Side-chain recognition in a minibinder for ribulose-phosphate 3-epimerase

The target was ribulose-phosphate 3-epimerase from the Parcubacteria group.

Target sequence: MEFYPVINCNEFACVKHRVEACKTFLPRDGMIHLDIADARFTFGRTWGTPALWRRLHIPFPVEVHLMVENPEEVVGDWLDAGAKRVIMHIEALTRTHTGMPKDFHLALETILAECKAKKAELMLAISPGTPVEEMKPFIKMAKLFQVLAVEPGPSGQKINPSSVEKIRALRKLIPKNAKIEVDGGITLETARAVKLAGADIVVSGSYLFKSPRPDIVYKKFLEL

Starting binder sequence: RRLSEREFEEFLRALRPHLSPQALEAFENTSRDMSVEEIRDQLRNYDNIHGKGLLREFEEFLRR

Backbone model:
């Protein structure tokens, strides 16, 4: 099973600490999952702009989880900062801040072209409150899908119990070769559960970094 | 207008069944100094994206 360490930080000191910790156990081709929150899509705000992140010269590939309003307006900057994958929520692509439908087709075509130009991947995410059927218009436009198993924003939340059934249902809707990532509430136990439901990738921050031996925890996730 | 400290704490208690402790803390940290209208807008946007019904809880709280 693929496993990525999560950086979800409100301050640079947290970012620096977690990046330095990753250098002790993560191979050079190991992916880091970076959470970006704008205090509009979710309640929390994370540290850093695309320019600030670029200047850090992170020595690992990074996937950027955009928990932001209007992700189409910022994705180019994150790709320019070197993101190897961008994750955006269908809720933010399909609805305005007032709840009115958005015409996402042109924006998504532009995003796909930008990802292709930068040799980066697009992943499409759904939040806990979004029925999996809302992913249907998108299943031919991406090869990577995320189930967010906790409320968007802060780290350390417990997995939403309905997530296993949502993963199972999503597995039936998407192509056989498409991958499912699960974000939120991941421990070794919950990772086993979501793997059985059809997940290919799990990400964890608090569970990993609170361990006295994150190197051992990392290896255990890879062995699932 | 703004919520008093007592009113804000009461609303946090009303939100507790609807949010994880971490999400509730994030809401508290970002919204404690907001006006009623700013909180309403934030909860409306959150509900429109996530379907949690938090704005309804807030409007009911304000009517008490």
């Amino acid at each position: 099973m693929e496993f990525y360490p999560v950086i979800n930080c409100n301050e640079f000191a947290c970012v620096k600490h977690r990046v330095e910790a990753c250098k002790t156990f993560l191979p050079r081709d190991g992916m880091i999952h970076l959470d970006i929150a704008d205090a509009r899509f979710t309640f929390g705000r994370t540290w850093g702009t695309p320019a600030l992140w670029r200047r850090l010269h992170i020595p690992f590939p990074v996937e950027v989880h955009l928990m932001v309003e209007n992700p189409e307006e910022v994705v180019g900057d994150w790709l320019d900062a070197g993101a190897k994958r961008v994750i955006m929520h269908i809720e933010a692509l399909t609805r305005t801040h007032t709840g009115m439908p958005k015409d996402f087709h042109l924006a998504l075509e532009t995003i796909l072209a930008e990802c292709k130009a930068k040799k980066a991947e697009l992943m499409l995410a759904i939040s806990p409150g979004t029925p999996v059927e809302e992913m249907k218009p998108f299943i031919k436009m991406a090869k990577l899908f995320q189930v967010l198993a906790v409320e968007p924003g802060p780290s350390g939340q417990k997995i939403n119990p309905s997530s296993v059934e949502k993963i199972r249902a999503l597995r039936k809707l998407i192509p056989k070769n498409a991958k499912i990532e699960v974000d939120g509430g991941i421990t070794l136990e919950t990772a086993r559960a979501v793997k059985l439901a059809g997940a290919d990738i799990v990400v964890s921050g608090s569970y990993l970094f609170k361990s006295p031996r994150p190197d051992i925890v990392y290896k255990k996730f890879l062995e699932l | 207008r703004r919520l008093s400290e007592r009113e804000f704490e009461e609303f946090l208690r009303a939100l507790r069944p609807h949010l994880s402790p971490q999400a509730l803390e994030a809401f508290e940290n970002t919204s404690r100094d907001m006006s009623v209208e700013e909180i309403r807008d934030q909860l409306r946007n959150y509900d429109n994206i996530h379907g949690k019904g938090l704005l309804r809880e807030f409007e009911e709280f304000l009517r008490r």

Every structure and binding outcome described here was predicted by computation, and none was measured.

1. Within the binder, the Ala26Leu swap decreased predicted affinity for the target. Ala26, in the second helix, had rested against the target's Phe43 and Pro154. The variant could not be placed reliably on the target, so any clash from the branched leucine remained conjecture. The starting design stayed as the template, the best design so far.

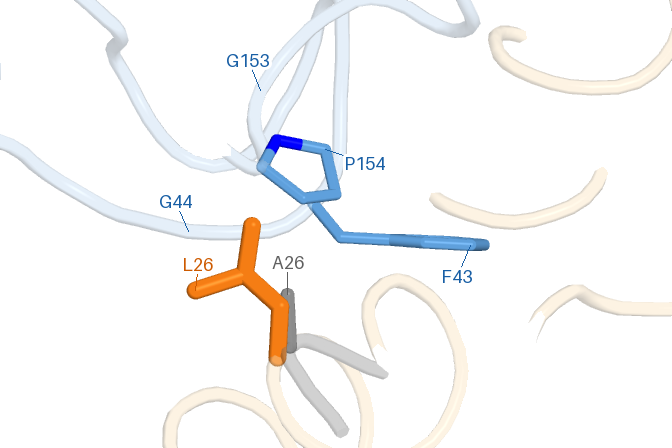
Ala26Leu near target Phe43, Gly44, Gly153 and Pro154, with the old side chain gray, the new one orange and target residues blue. Here and below, any dashes link polar atoms that lie close in one sampled model; the discussion ignores those that don't recur across predictions.

2. With Leu43Tyr and Tyr46Phe, the binder was predicted to grip the target less well. Both third-helix residues had lain against the target's Phe43, and Tyr46 also against its Thr42. One swap added bulk and a hydroxyl, while the other removed a hydroxyl. No dependable binding pose emerged to separate their effects, and neither was kept.

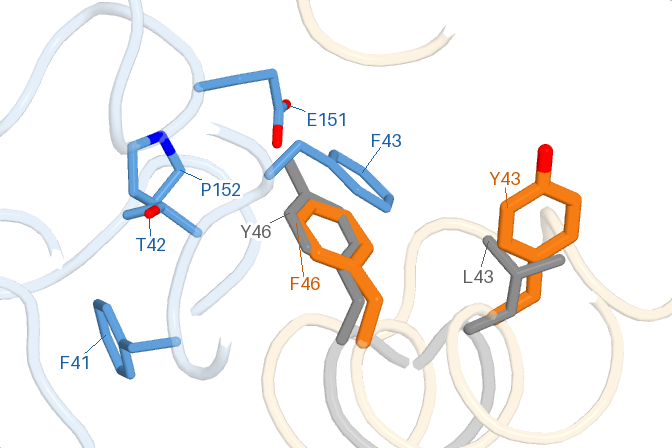
Leu43Tyr and Tyr46Phe near target Phe41, Thr42, Phe43, Glu151 and Pro152.

3. Two swaps were made together, Leu19Lys and Ala26Asn, and the computed outcome was a decline in binding. Leu19, in the loop before the second helix, had joined Ala26 in covering the target's Phe43. Polar groups may have been poorer partners for that ring, but the variant's placement was too uncertain to tell. The template was unchanged.

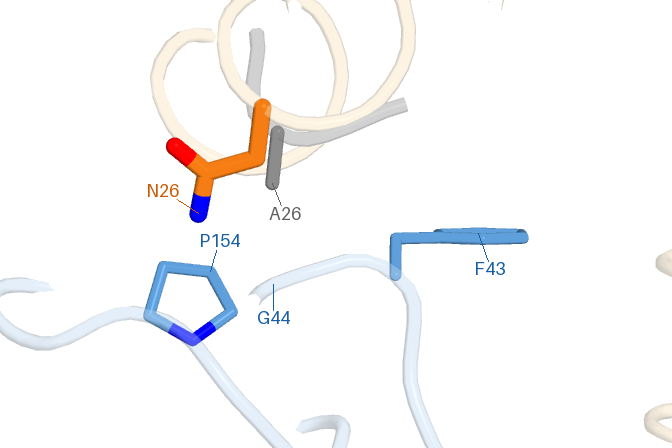
Ala26Asn near target Phe43, Gly44 and Pro154, with the variant overlaid on the template's pose.

4. The Asn45Arg variant was classed by the prediction as affinity-enhancing. Asn45, in the third helix, had hydrogen-bonded to the backbone of the target's Arg40 and touched its His97. The longer, positively charged arginine lay against both and formed a salt bridge with the target's Glu69. That pairing apparently outweighed the nearby like charge of Arg40 and the loss of a backbone hydrogen bond from binder Ile49 to target Arg95. This variant became the template.

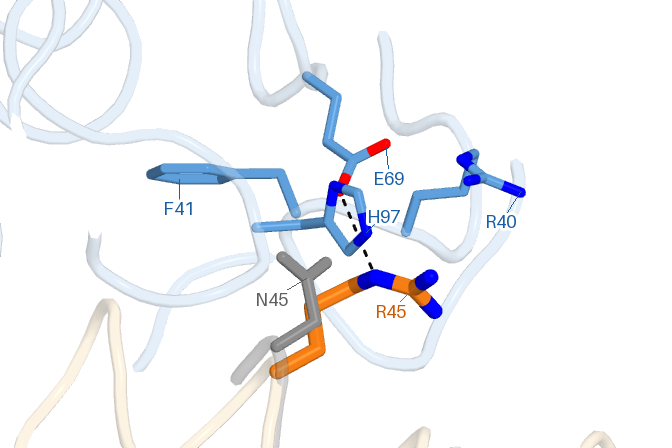
Asn45Arg near target Arg40, Phe41, Glu69 and His97.

5. The Asn48Tyr swap lowered the binder's predicted affinity. From the third helix, Asn48 had hydrogen-bonded to the backbone of the target's His97 and Thr98 while resting on Thr98 and Gly99. Tyrosine kept the surface contact but made neither bond, and the binder's Arg45 also lost its salt bridge. Either loss could have contributed, and Asn48 was retained.

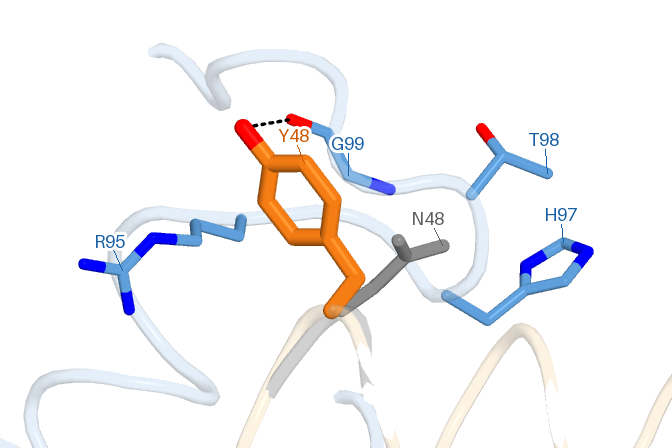
Asn48Tyr near target Arg95, His97, Thr98 and Gly99.

6. With Asn48Phe, the modelled grip on the target was weaker. The ring lay along the target's His97, Thr98 and Gly99 but could not replace the amide's hydrogen bonds. The Arg45 salt bridge survived this time, which suggested that the missing backbone bonds were a cost shared by both aromatic swaps. The template stood.

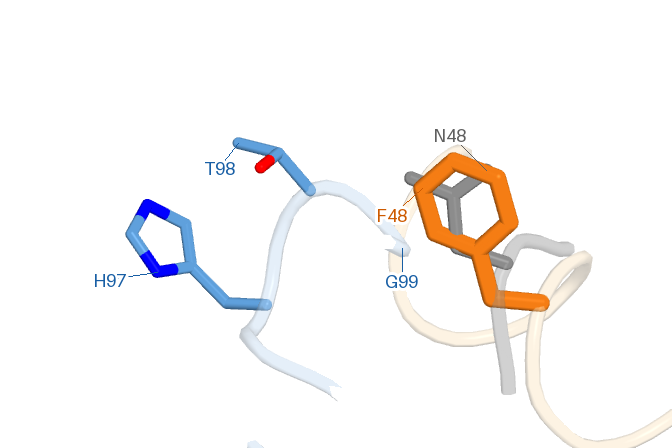
Asn48Phe near target His97, Thr98 and Gly99.

7. The binder received Gln22Tyr, Arg45Tyr and Ile49Gln, and predicted binding declined. Gln22, in the second helix, had lain on the target's Pro154, Gly156 and Gln157 and bonded to the Gly156 backbone, whereas tyrosine only grazed Pro154. Tyr45 touched the target's Arg40, Phe41, Glu69 and His97 but had no charge for a salt bridge. Gln49 exchanged contact with target Phe41 for hydrogen bonds to Arg95 and Thr96.

Elsewhere, binder Thr30 and Gln42 gained bonds to the target backbone, and Ser20 no longer rested on target Gln157. The decline could not be assigned to one swap, and none was kept.

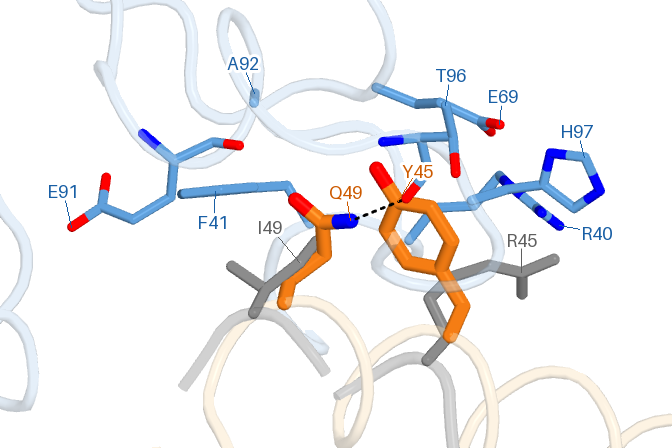
Arg45Tyr and Ile49Gln near target Arg40, Phe41, Glu69, Thr96 and His97.

8. The combination of Gln22Glu, Arg45Asn and Asn48Arg was predicted to be affinity-reducing. Glu22 held no lasting contact with the target, and Asn45 only brushed Arg40, Glu69 and His97. Arg48 still found the target backbone, now at Thr96 and His97. Binder Thr30 gained a backbone bond, but His50 slipped off the target's Phe41. The weakened contacts at positions 22 and 45 offered a plausible explanation, leaving the effect of Arg48 unknown. The template was retained.

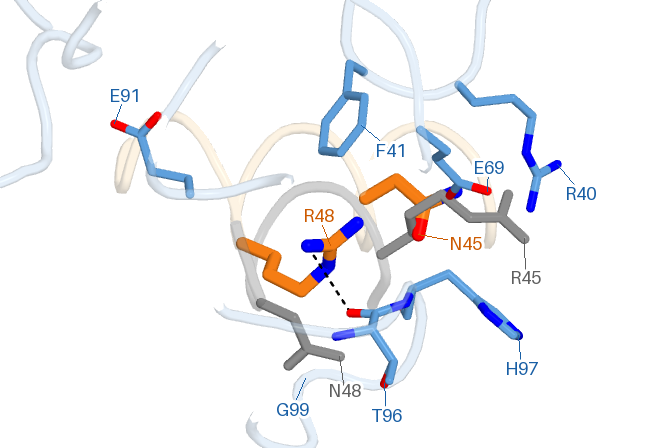
Asn48Arg and Arg45Asn near target Arg40, Glu69, Thr96, His97 and Gly99.

9. Together, Ala23Gly, His50Ile and Leu54Gln greatly decreased predicted affinity. Ala23, in the second helix, had made only glancing contact. His50, in the third, had bonded to the backbone of the target's Phe41 and lain against Phe41 and Pro152, while Leu54, in the fourth, had touched the target's Phe43. Glycine tends to loosen helices, isoleucine has no side-chain hydrogen bonding, and glutamine is more polar than leucine. Any of these might have mattered, but the model gave no trustworthy pose. All three swaps were dropped.

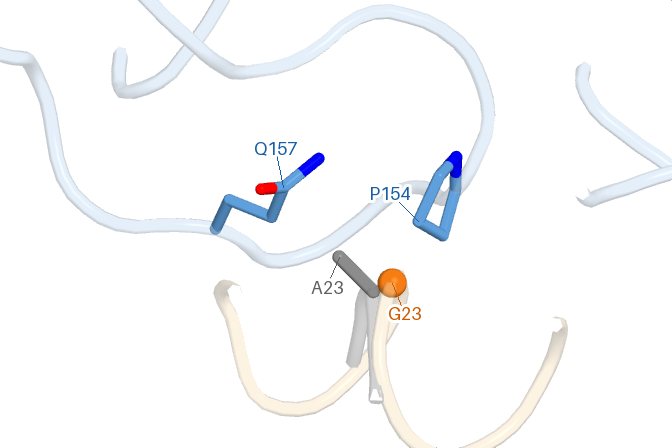
Ala23Gly near target Pro154 and Gln157, with the variant overlaid on the template's pose.

10. With Gln42Arg and Ile49Tyr, both in the third helix, the binder was predicted to grip the target far better. Arg42 kept glutamine's contact with the target's Phe43 and added hydrogen bonds to the backbone of Ala39 and Phe43. Ile49 had rested only on target Phe41, whereas tyrosine also reached Glu69, Ala92, Arg95, Thr96 and His97. It hydrogen-bonded to Glu69 and to the His97 backbone, and its own backbone bonded to Arg95. Binder Thr30 also gained a bond to the target's Phe43 backbone.

A ring tipped with a hydroxyl seemed well suited to this partly polar site, although the credit could not be divided between the swaps. Both entered the template.

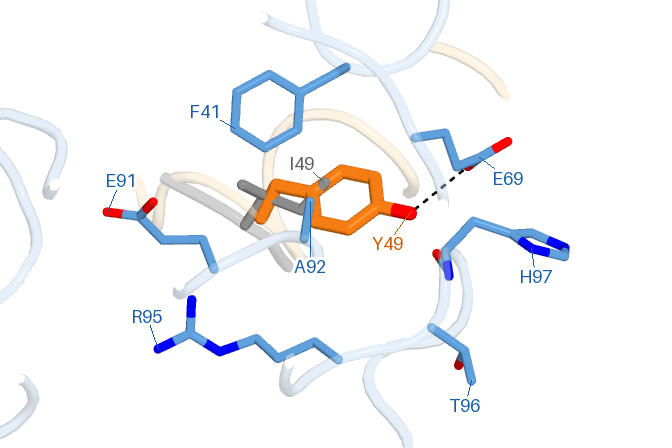
Ile49Tyr near target Phe41, Glu69, Glu91, Ala92, Arg95, Thr96 and His97.

11. A single swap was made, Gln22Glu, and the computed result was a decline in binding. Glutamate still lay on the target's Pro154, Gly156 and Gln157, but the hydrogen bond to the Gly156 backbone disappeared. Glutamine's amide can donate such a bond and a charged carboxylate cannot, which probably explained the difference between two side chains of similar shape. Gln22 stayed.

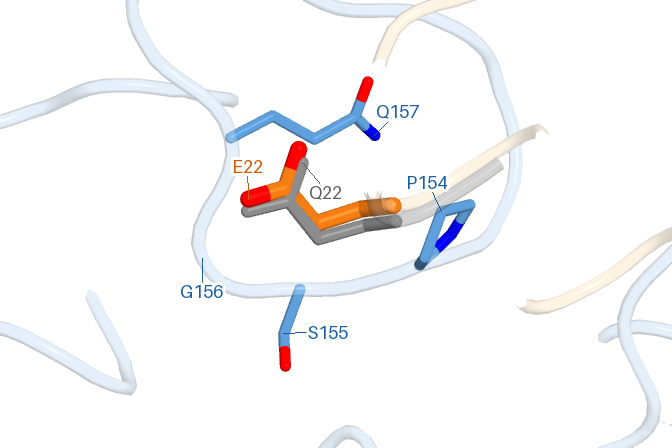
Gln22Glu near target Pro154, Ser155, Gly156 and Gln157.

12. Leu19His was classed as affinity-reducing in the prediction. Histidine left the target's Phe43, which leucine had touched, and hydrogen-bonded to Glu151 instead. The new bond evidently did not compensate for the change, perhaps because this loop position preferred a nonpolar side chain. The template kept leucine.

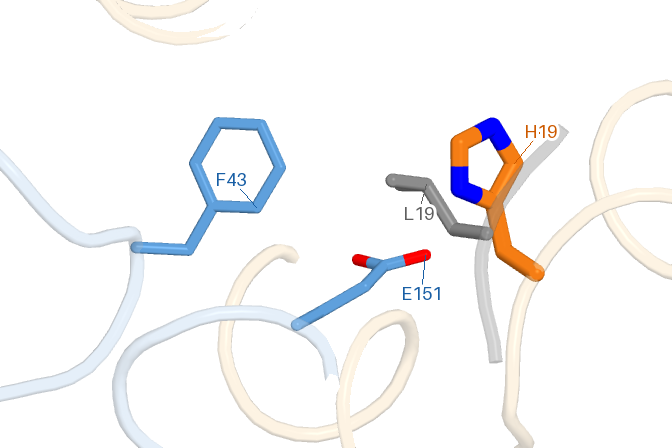
Leu19His near target Phe43 and Glu151.

13. Within the binder, Leu19Ile left predicted affinity about the same. Isoleucine also gave up the target's Phe43, coming to rest against Glu151. That particular contact with the ring therefore seemed dispensable, and aliphatic character may have been what distinguished isoleucine from histidine. The template was not changed.

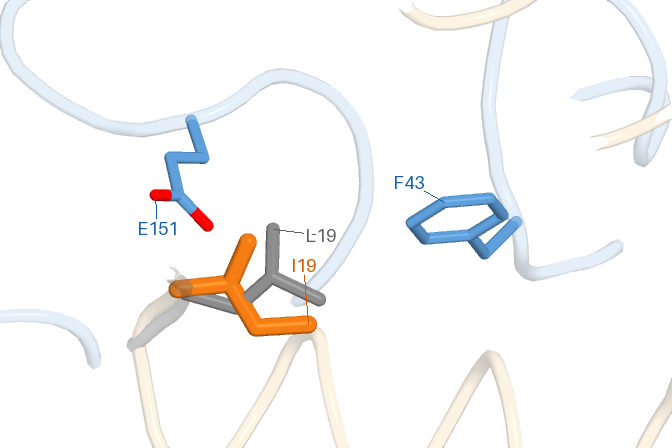
Leu19Ile near target Phe43 and Glu151.

14. With Ser20Ala, the modelled grip was about the same. In the template, this loop serine hydrogen-bonded to the target's Glu151 and Gln157. Alanine lost the hydroxyl's bonds but preserved the bond from its own backbone to Glu151 and the contact with Gln157. The hydroxyl apparently added little, possibly because water could serve its partners equally well. Ser20 was retained.

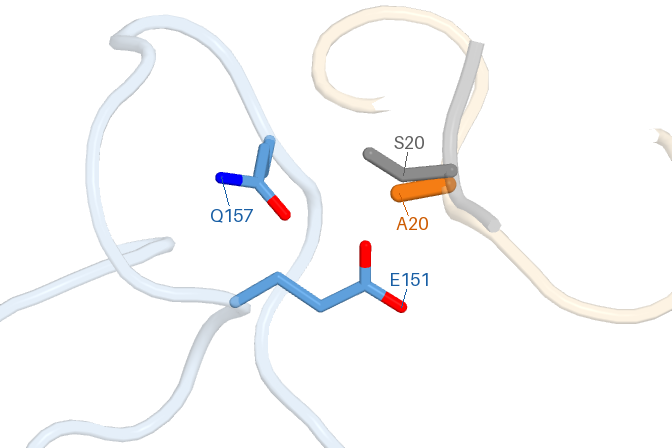
Ser20Ala near target Glu151 and Gln157.

15. The binder was given Arg42Lys, Tyr49Glu and Leu54Tyr, and predicted binding fell steeply. Lysine offered fewer donors than the arginine that had bonded to the target backbone. Glutamate replaced the well-connected Tyr49 ring with a negative charge that could have repelled the target's Glu69, and tyrosine added bulk where Leu54 had met target Phe43. These remained possibilities, since the variant could not be positioned with confidence. None was carried forward.

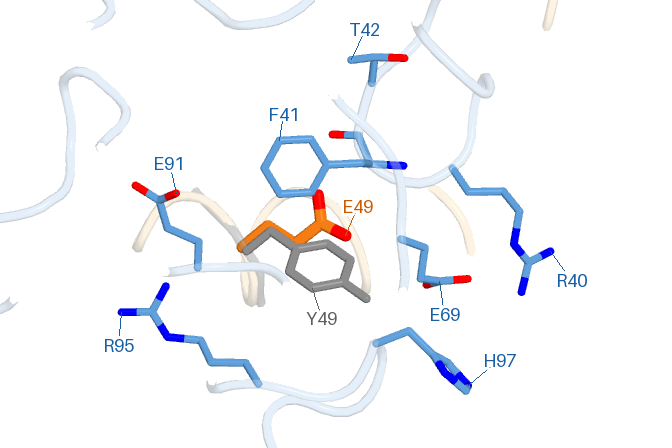
Tyr49Glu near target Arg40, Phe41, Glu69, Glu91, Arg95 and His97, with the variant overlaid on the template's pose.

16. The variant bearing Leu19Ile, Ala23Thr and Ala26Glu was predicted to be affinity-enhancing. Ile19 again moved from the target's Phe43 to Glu151. Ala23 had merely touched Glu151, whereas threonine hydrogen-bonded to it and reached Phe43. Glu26 kept alanine's contact with Phe43, added Gly44 and Pro154, and bonded to the Gly44 backbone, showing that a longer side chain could fit here. Binder Lys52 also settled against target Glu151, while Tyr46 left target Thr42.

Because Leu19Ile alone had been neutral, the gain probably came from one or both second-helix swaps. All three passed into the template.

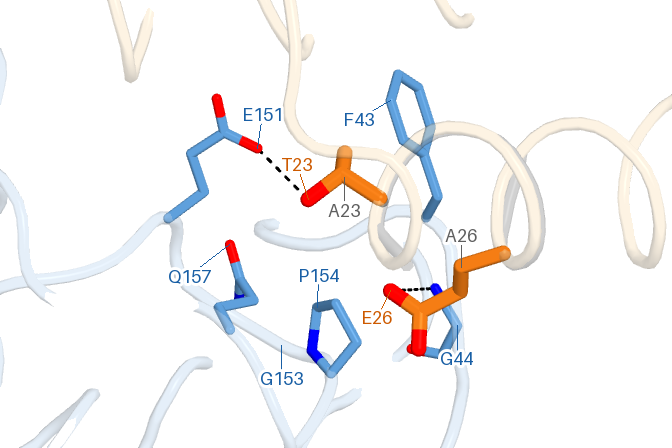
Ala26Glu and Ala23Thr near target Phe43, Gly44, Glu151 and Pro154.

17. The Arg45Tyr swap, on its own, sharply decreased predicted affinity. Tyrosine retained only the contact with the target's His97, losing Arg40 and the salt bridge to Glu69. Across the interface, binder Ile19 left target Glu151, and Ser20 lost hydrogen bonds to Glu151 and Gln157. New contacts from binder Tyr46, Asn48 and His50 did not make up the deficit. The result supported the inference that the charge pair helped to seat the binder, and Arg45 stayed.

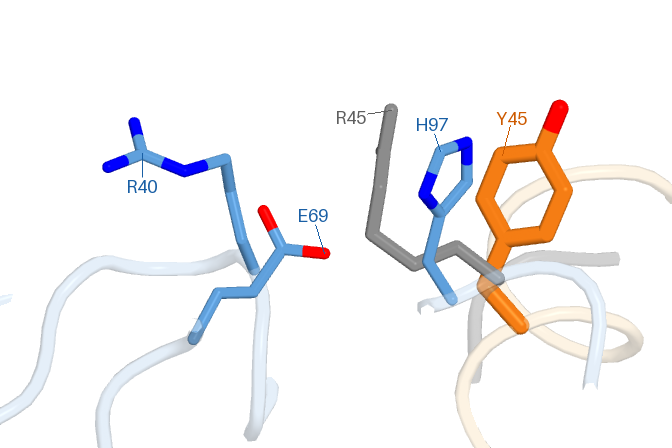
Arg45Tyr near target Arg40, Glu69 and His97.

18. With Asn48Gln, the binder was predicted to grip about as well as before. The longer amide still lay along the target's His97, Thr98 and Gly99, bonding to the backbone of Gly99 instead of His97 and Thr98. Binder Thr30 lost its bond to the target's Phe43 backbone, and Tyr49 its contact with Glu91. Unlike the aromatic rings, glutamine still hydrogen-bonded to this loop, which may explain why it was tolerated. The template was unchanged.

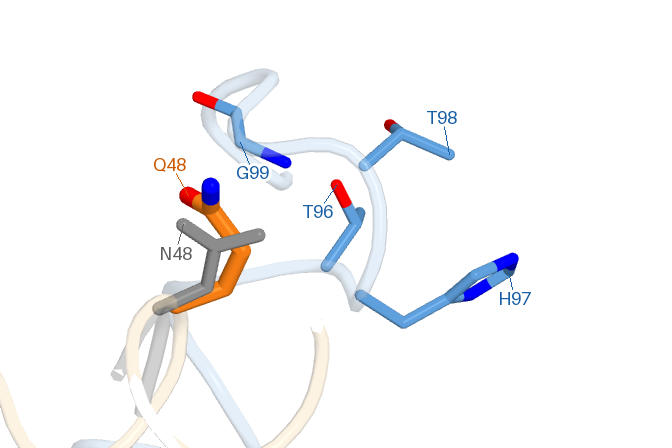
Asn48Gln near target Thr96, His97, Thr98 and Gly99.

The best design overall was variant 16, carrying Leu19Ile, Ala23Thr, Ala26Glu, Gln42Arg, Asn45Arg and Ile49Tyr. Its interface was modelled with confidence, and its predicted binding was far better than that of the starting design.

Final binder sequence: RRLSEREFEEFLRALRPHISPQTLEEFENTSRDMSVEEIRDRLRRYDNYHGKGLLREFEEFLRR

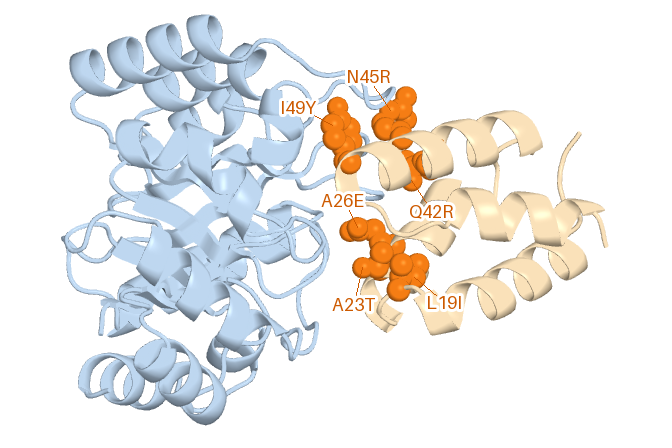
The final complex, with the target pale blue, the binder pale orange and the side chains that differ from the start as orange spheres.

The predictions favored a binder that surrounded the target's Phe43 and supplied polar partners to the neighboring loops. Binder positions 23, 26, 27, 42, 43, 46 and 54 covered that residue, combining nonpolar and aromatic side chains with the hydrogen bonds of Thr23, Glu26 and Arg42. At the target's Glu69, the clearest preference was for arginine at binder position 45. Tyrosine at 49, favored together with Arg42, bonded to the same glutamate and spread its ring over the surrounding site. Binder His50 held target Phe41 and Pro152, and Lys52 paired with target Glu151, though neither was varied alone.

Along the target's backbone, the predictions favored amides: glutamine at binder position 22, and asparagine or glutamine at 48. Position 19 accepted leucine or isoleucine, and position 20 serine or alanine. They disfavored glutamate at 22, aromatic rings at 48, histidine at 19, leucine at 26 and, most strongly among single swaps, tyrosine in place of Arg45.